User: What chemical problem does this leucine-rich repeat domain-containing protein from Bacteroides muris pose for a 79-residue minibinder?

Target: MPETLTKIEDSTFGLCKNLSIITIPQNVTYIGRWAFGNCSRLQNVIIKGKITPTITPTSFVEETGASIEDIAPLRFVLYIPKGCKEDYQNNSIWMAHAIAIFEE

Starting binder: PSMVERSIAGAEEIIAEIEANGDPDDPDDPRILIAARIYRERFVELLERNEEDDSETADFLNFVDYVEAHLGRPLSALQ

A model of the two together, with the target as the first chain:
């Protein structure tokens, strides 16, 4: 992704089923609905910016069945800049995804 | 054993469990393995410096709760 990007729009990486690692560039402050929809192999998310991106309840989800209600949050290891950990630990939407958070 | 030493042993037990019995079709197993290896390395560094980090230990114990729920059993090293 370009370093000048400020948003990841809705559905941008939908169905990227082989995506295992993604780096969110430093200027991104918004990640849209289904931006990483069905990225079921996602393991690592790296946040470069010190501003915690705003995400939606569906930014990182996968379909688990045929109904629109059959979705589950994607889980991953989250890497964030130094000094930012409390911002994420106080963010319940991000915490639904992070199995561990490491400051870099 | 100190809490740092017990945390290393807990992380090593997680790593061993996933490496021996992990399901390649369970996407949580590689995520757990990645995090467990990082925690082990960090606690080894603390042990080498004769240091403690209560915040890191608390974070690790929350991660252990997630892993124990995933495995359906407690880890023996942290009993």
């Amino acid at each position: 992704m370009p370093e000048t990007l400020t948003k990841i729009e809705d559905s941008t990486f939908g169905l990227c089923k082989n995506l295992s690692i993604i780096t969110i560039p430093q200027n991104v402050t918004y990640i849209g609905r289904w931006a990483f929809g069905n990225c079921s192999r996602l393991q690592n998310v790296i946040i470069k910016g010190k501003i915690t991106p705003t995400i939606t309840p569906t930014s990182f989800v996968e379909e688990t069945g045929a109904s629109i209600e059959d979705i589950a949050p994607l889980r991953f290891v989250l890497y964030i800049p130094k000094g930012c950990k409390e911002d994420y630990q106080n963010n319940s939407i991000w915490m639904a995804h992070a199995i561990a958070i490491f400051e870099e | 054993p100190s809490m740092v030493e017990r945390s290393i042993a807990g992380a090593e037990e997680i790593i061993a469990e996933i490496e021996a019995n992990g399901d390649p079709d369970d996407p949580d197993d590689p995520r757990i393995l990645i995090a467990a290896r990082i925690y082990r390395e960090r606690f080894v560094e603390l042990l080498e410096r004769n240091e403690e980090d209560d915040s890191e230990t608390a974070d690790f114990l929350n991660f252990v709760d997630y892993v124990e729920a995933h495995l359906g059993r407690p880890l023996s090293a942290l009993q």

Expert: The binder must cover exposed hydrophobic side chains while accommodating charged and polar neighbours. Its second helix lies against target Gln43, Arg75, Tyr79 and Phe102, and its third meets target Lys85, Gln89 and Ile99. All structures and binding effects here come from computation, not experiment.

User: Can a design with Pro27 to Gln and Phe63 to Glu out-bind the starting binder?

Expert: No, it is predicted to fall far short. Binder Pro27, in a loop, grazes target Ser40, and Phe63, on the third helix, grazes target Ile99. The variant cannot be placed reliably. A charge beside Ile99 may be costly, but the two substitutions cannot be judged separately.

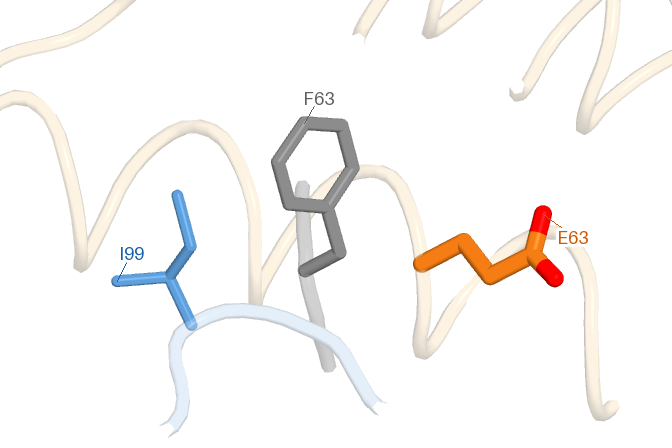
Phe63 to Glu, laid onto the earlier pose near target Ile99, with the old side chain gray, the new one orange and target residues blue. Throughout, dashed lines are the polar contacts of just the one model drawn; the text goes by what most predictions agree on, which may be fewer bonds.

User: Briefly: Phe63 to Tyr alone, and binding?

Expert: Impairs it greatly, in the prediction. The light contact with target Ile99 gives way to an uncertain binding arrangement. Tyrosine adds only a hydroxyl, so this spot may tolerate polarity poorly.

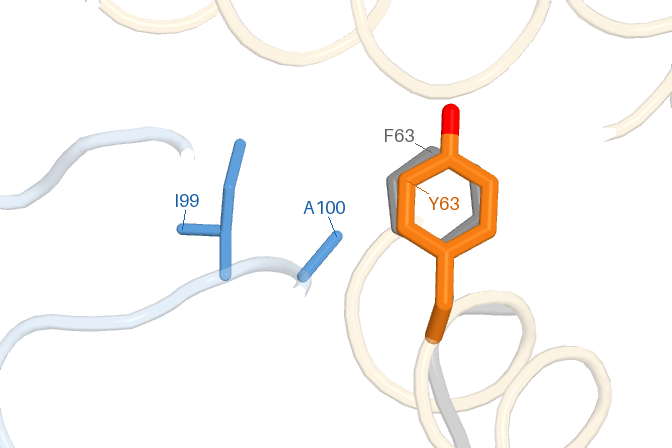
Phe63 to Tyr, with target Ile99 and Ala100.

User: Weaker or stronger: the binder with Ala35 to Leu?

Expert: Much weaker, as modelled. Ala35, on the second helix, rests against target Phe102, and with leucine no dependable pose emerges. There is probably too little room for a larger side chain.

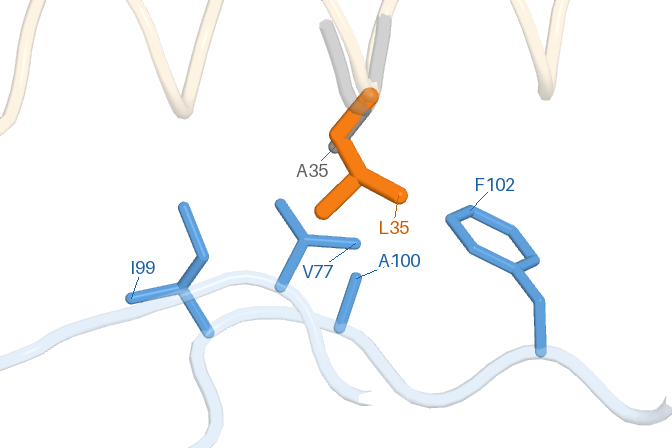
Ala35 to Leu, laid onto the earlier pose near target Val77, Ile99 and Phe102.

User: Can the Arg31 to Met variant out-bind the current lead?

Expert: No, its predicted binding falls short. From the second helix, Arg31 hydrogen-bonds to the backbone of target Ser40, Leu42 and Arg75, and lies against Gln43 and Arg75. Methionine cannot donate those bonds, and losing them without compensation may explain why its pose is uncertain.

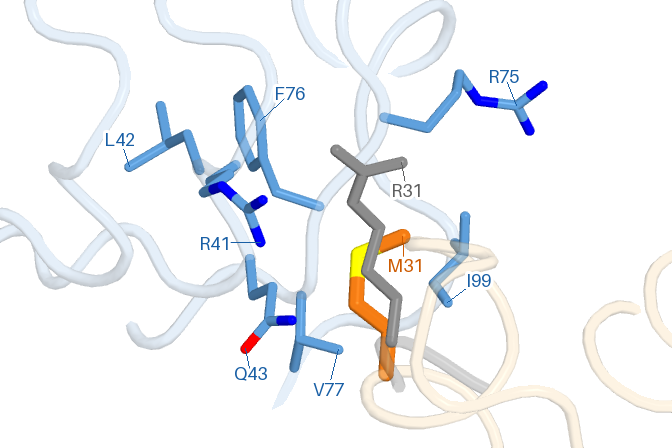
Arg31 to Met, with target Leu42, Gln43 and Arg75.

User: What does Ile34 to Val do to binding?

Expert: Impairs it, by the computation. Ile34, on the second helix, presses against target Gln43, whereas valine only brushes target Asn44, Val77 and Tyr79. Being one carbon smaller, it probably fills the space less well.

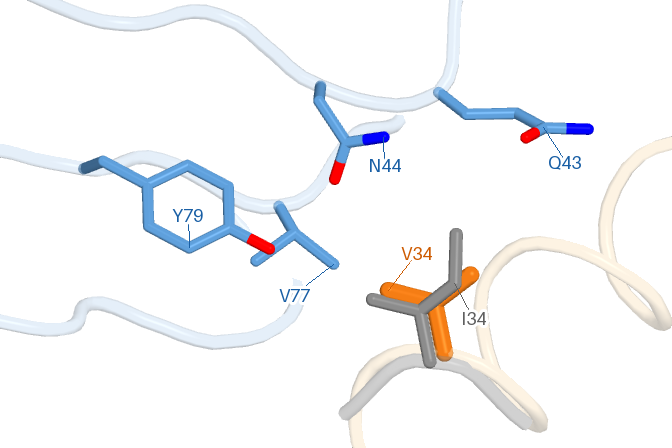
Ile34 to Val, with target Gln43, Asn44, Val77 and Tyr79.

User: Weaker or stronger with Ala35 to Gly and Tyr39 to Met?

Expert: Far weaker is the prediction. Both original residues contact target Phe102 from the second helix, and the variant has no trustworthy placement. Glycine can loosen a helix and methionine gives up an aromatic ring, so either could be responsible.

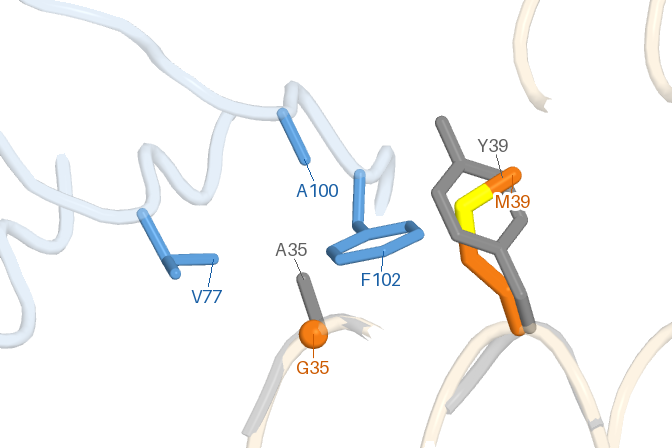
Ala35 to Gly and Tyr39 to Met, laid onto the earlier pose near target Val77, Ala100 and Phe102.

User: Can Ile34 to Leu with Ala35 to Arg beat the current lead?

Expert: No, it is expected to bind far less well. The original residues meet target Gln43 and Phe102 respectively, while the new pair yields no reliable pose. Crowding at position 35 would fit the earlier leucine result there, though reshaping residue 34 may also matter.

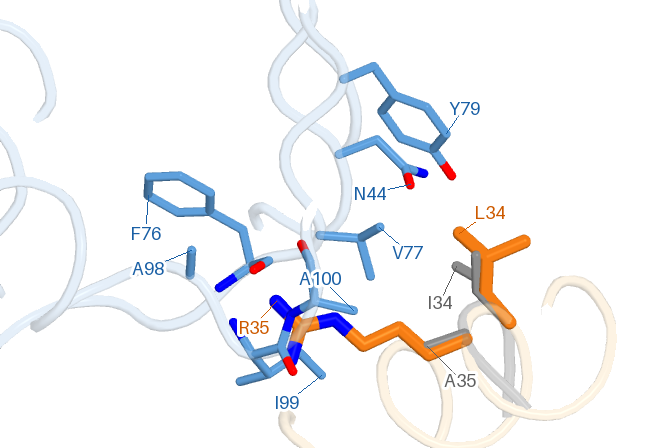
Ile34 to Leu and Ala35 to Arg, laid onto the earlier pose near target Val77, Tyr79 and Ile99.

User: Briefly: Tyr66 to Phe and binding?

Expert: Improves it, as predicted, and this design becomes the current lead. On the third helix, Tyr66 contacts target Ile99; phenylalanine keeps that contact and adds target Arg75. Shedding the hydroxyl may let the ring settle against the nonpolar parts of both.

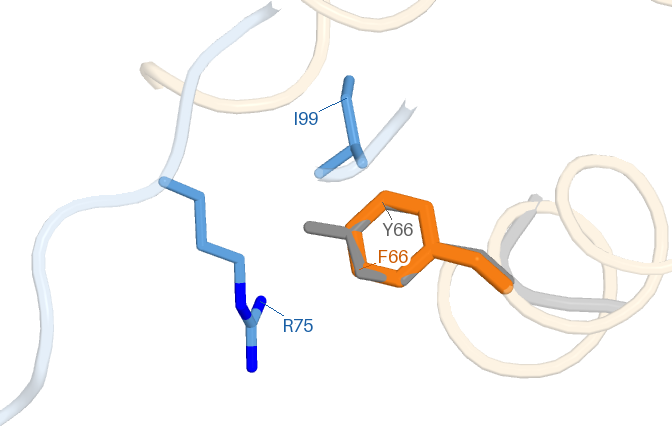
Tyr66 to Phe, with target Arg75 and Ile99.

User: With Phe66 carried forward, is the binder weaker or stronger after Asp28 to Thr and Tyr39 to Phe?

Expert: Much weaker, the model says. In the current lead, Asp28 on the second helix forms a salt bridge with target Arg75, while threonine makes no lasting contact. Residue 39 touches target Ala100 and Phe102 with either ring, so the lost charge pair is the likelier cause.

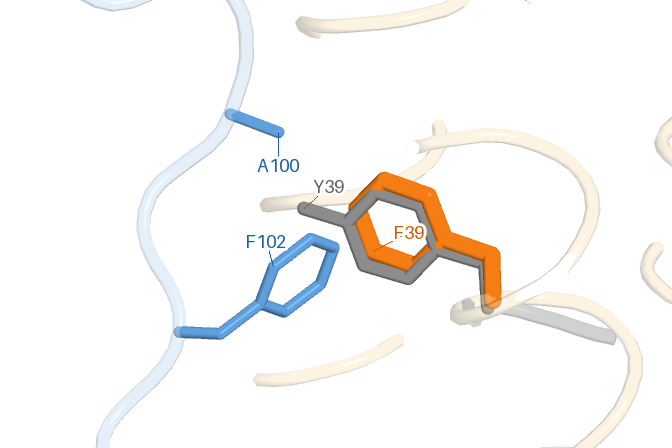
Tyr39 to Phe, with target Ala100 and Phe102.

User: Can the Leu47 to Pro variant out-bind the current lead?

Expert: No, it falls far short in the prediction. Leu47 has no persistent contact with the target, yet the variant cannot be positioned with confidence. Proline lacks the backbone hydrogen that helices rely on, so it probably distorts the second helix, which carries much of the interface.

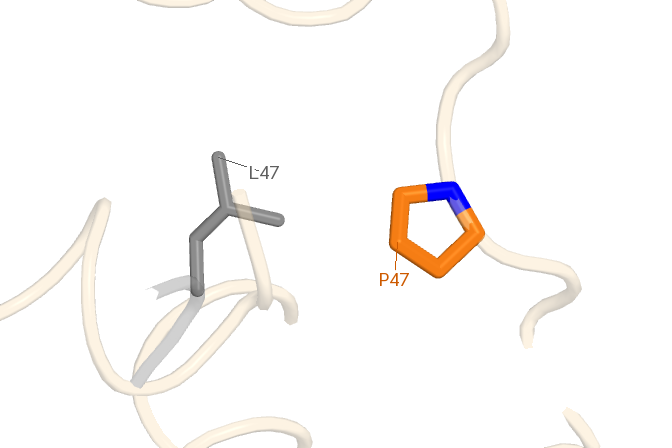
Leu47 to Pro, laid onto the earlier pose, with no target residue close enough to draw.

User: What about Tyr39 to Phe by itself?

Expert: Essentially no predicted effect on binding, so the current lead keeps tyrosine. Both rings lie against target Ala100 and Phe102, suggesting that the hydroxyl is dispensable. This also points to Asp28 to Thr as the damaging half of the earlier pair.

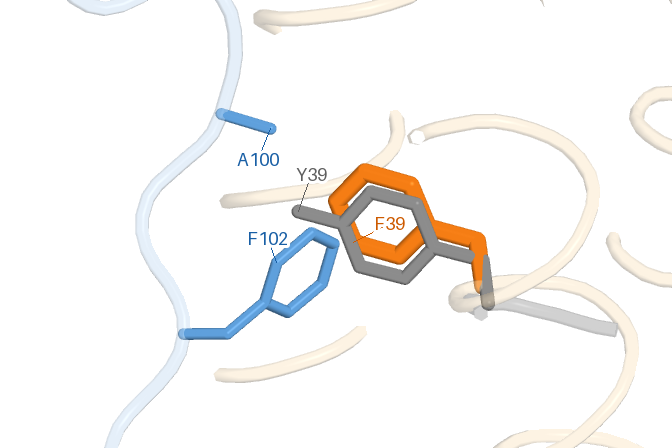
Tyr39 to Phe, beside target Ala100 and Phe102.

User: Weaker or stronger: the binder with Arg31 to Trp?

Expert: Far weaker, as computed. Arginine bonds to the target backbone and here contacts target Gln43, Arg75 and Phe76. Tryptophan leaves the pose unresolved, perhaps because its broad, rigid ring cannot fit where a flexible chain does.

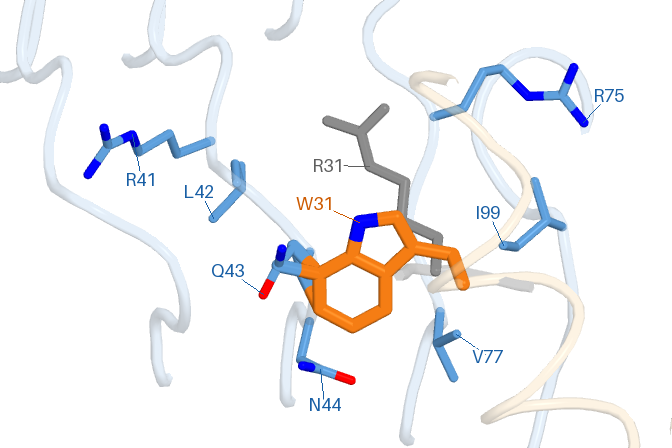
Arg31 to Trp, with target Leu42, Gln43, Arg75 and Ile99.

User: Can Asp59 to Gln outdo the current lead?

Expert: No, predicted binding drops sharply. Asp59, on the third helix, makes a salt bridge with target Lys85 and a hydrogen bond to target Gln89; neutral glutamine merely rests against Lys85. Binder Glu56 gains a salt bridge to that lysine, and binder Arg42 a hydrogen bond to the backbone of target Glu103, but these apparently do not compensate.

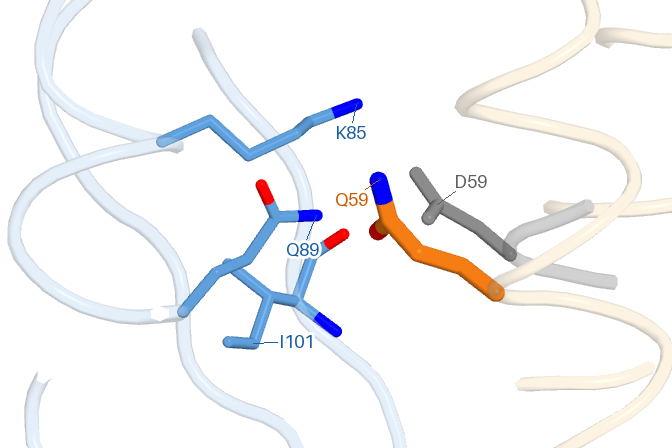
Asp59 to Gln, with target Lys85, Gln89 and Ile101.

User: Briefly: Arg42 to Met and binding?

Expert: Improves it in the model, making this the current lead. Both side chains reach from the second helix to target Phe102, and uncharged methionine may suit that aromatic surface better. Binder Glu56 also gains a salt bridge with target Lys85, which could contribute.

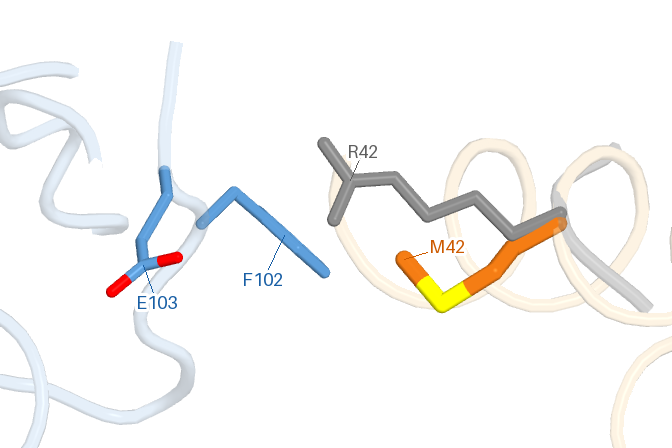
Arg42 to Met, with target Phe102 and Glu103.

User: Keeping Met42 and Phe66, weaker or stronger with Arg31 to Val and Ile38 to Tyr?

Expert: Stronger, by prediction, and both join the current lead. Valine gives up arginine's bonds to the target backbone and nestles against target Gln43, Phe76 and Ile99. Further along the second helix, Tyr38 keeps isoleucine's contacts with target Tyr79 and Phe102 and adds a hydrogen bond to target Glu104.

Binder Asp28 regains its salt bridge with target Arg75, absent in the preceding lead, while binder Pro30 and Ala35 lose touch with target Gln43 and Phe102 respectively. The gains plausibly outweigh the losses, but neither substitution can take the credit alone.

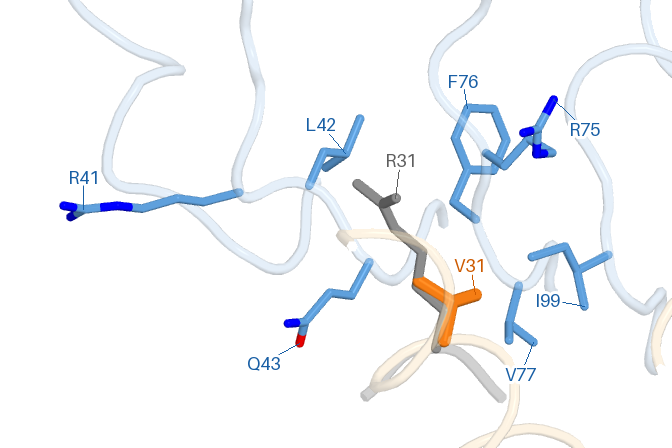
Arg31 to Val, with target Gln43, Arg75, Phe76 and Ile99.

User: Can the Tyr39 to Val variant out-bind the current lead?

Expert: No, it is predicted to fall far short. Tyr39 lies against target Phe102, and valine gives no dependable pose. Since phenylalanine is tolerated here, the reach and flat face of a ring probably matter.

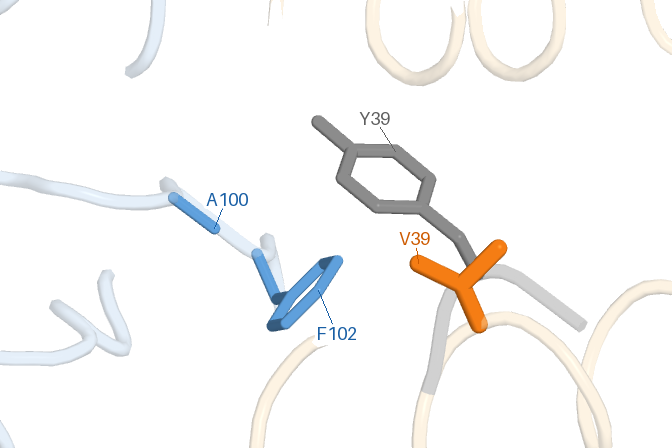
Tyr39 to Val, with target Ala100 and Phe102.

User: Which design is best overall?

Expert: The one combining Arg31 to Val, Ile38 to Tyr, Arg42 to Met and Tyr66 to Phe. It is predicted to bind far better than the start, with a confidently modelled interface.

Final binder: PSMVERSIAGAEEIIAEIEANGDPDDPDDPVILIAARYYREMFVELLERNEEDDSETADFLNFVDFVEAHLGRPLSALQ

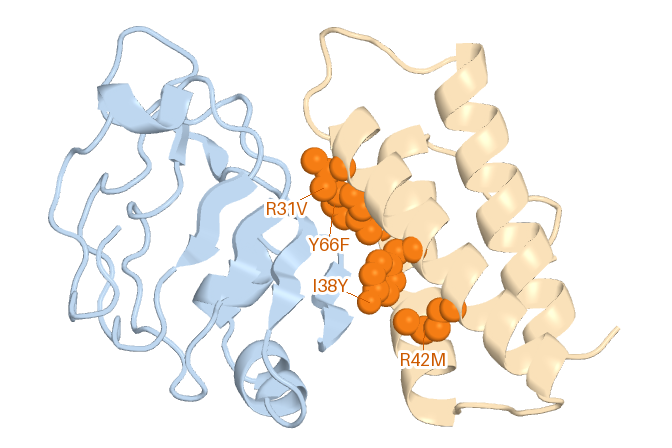
The whole final complex, with the target pale blue, the binder pale orange and side chains that differ from the start as orange spheres.

User: What does this target want from a binder?

Expert: The predictions favor a largely nonpolar centre. Around target Phe102, that means an aromatic ring at binder position 39, methionine over arginine at 42, and Tyr38, which also bonds to target Glu104 and is supported only together with Val31. Binder Val31, Phe63 and Phe66 cover target Ile99, while Ile34 meets target Gln43 and Val77. They also favor flanking acids: binder Asp28 for target Arg75, and Asp59, joined by Glu56, for target Lys85.

They disfavor neutralizing Asp28 or Asp59, polar groups at 63 or 66, bulk at 35, valine at 34 or 39, methionine or tryptophan at 31, and proline within the second helix at 47.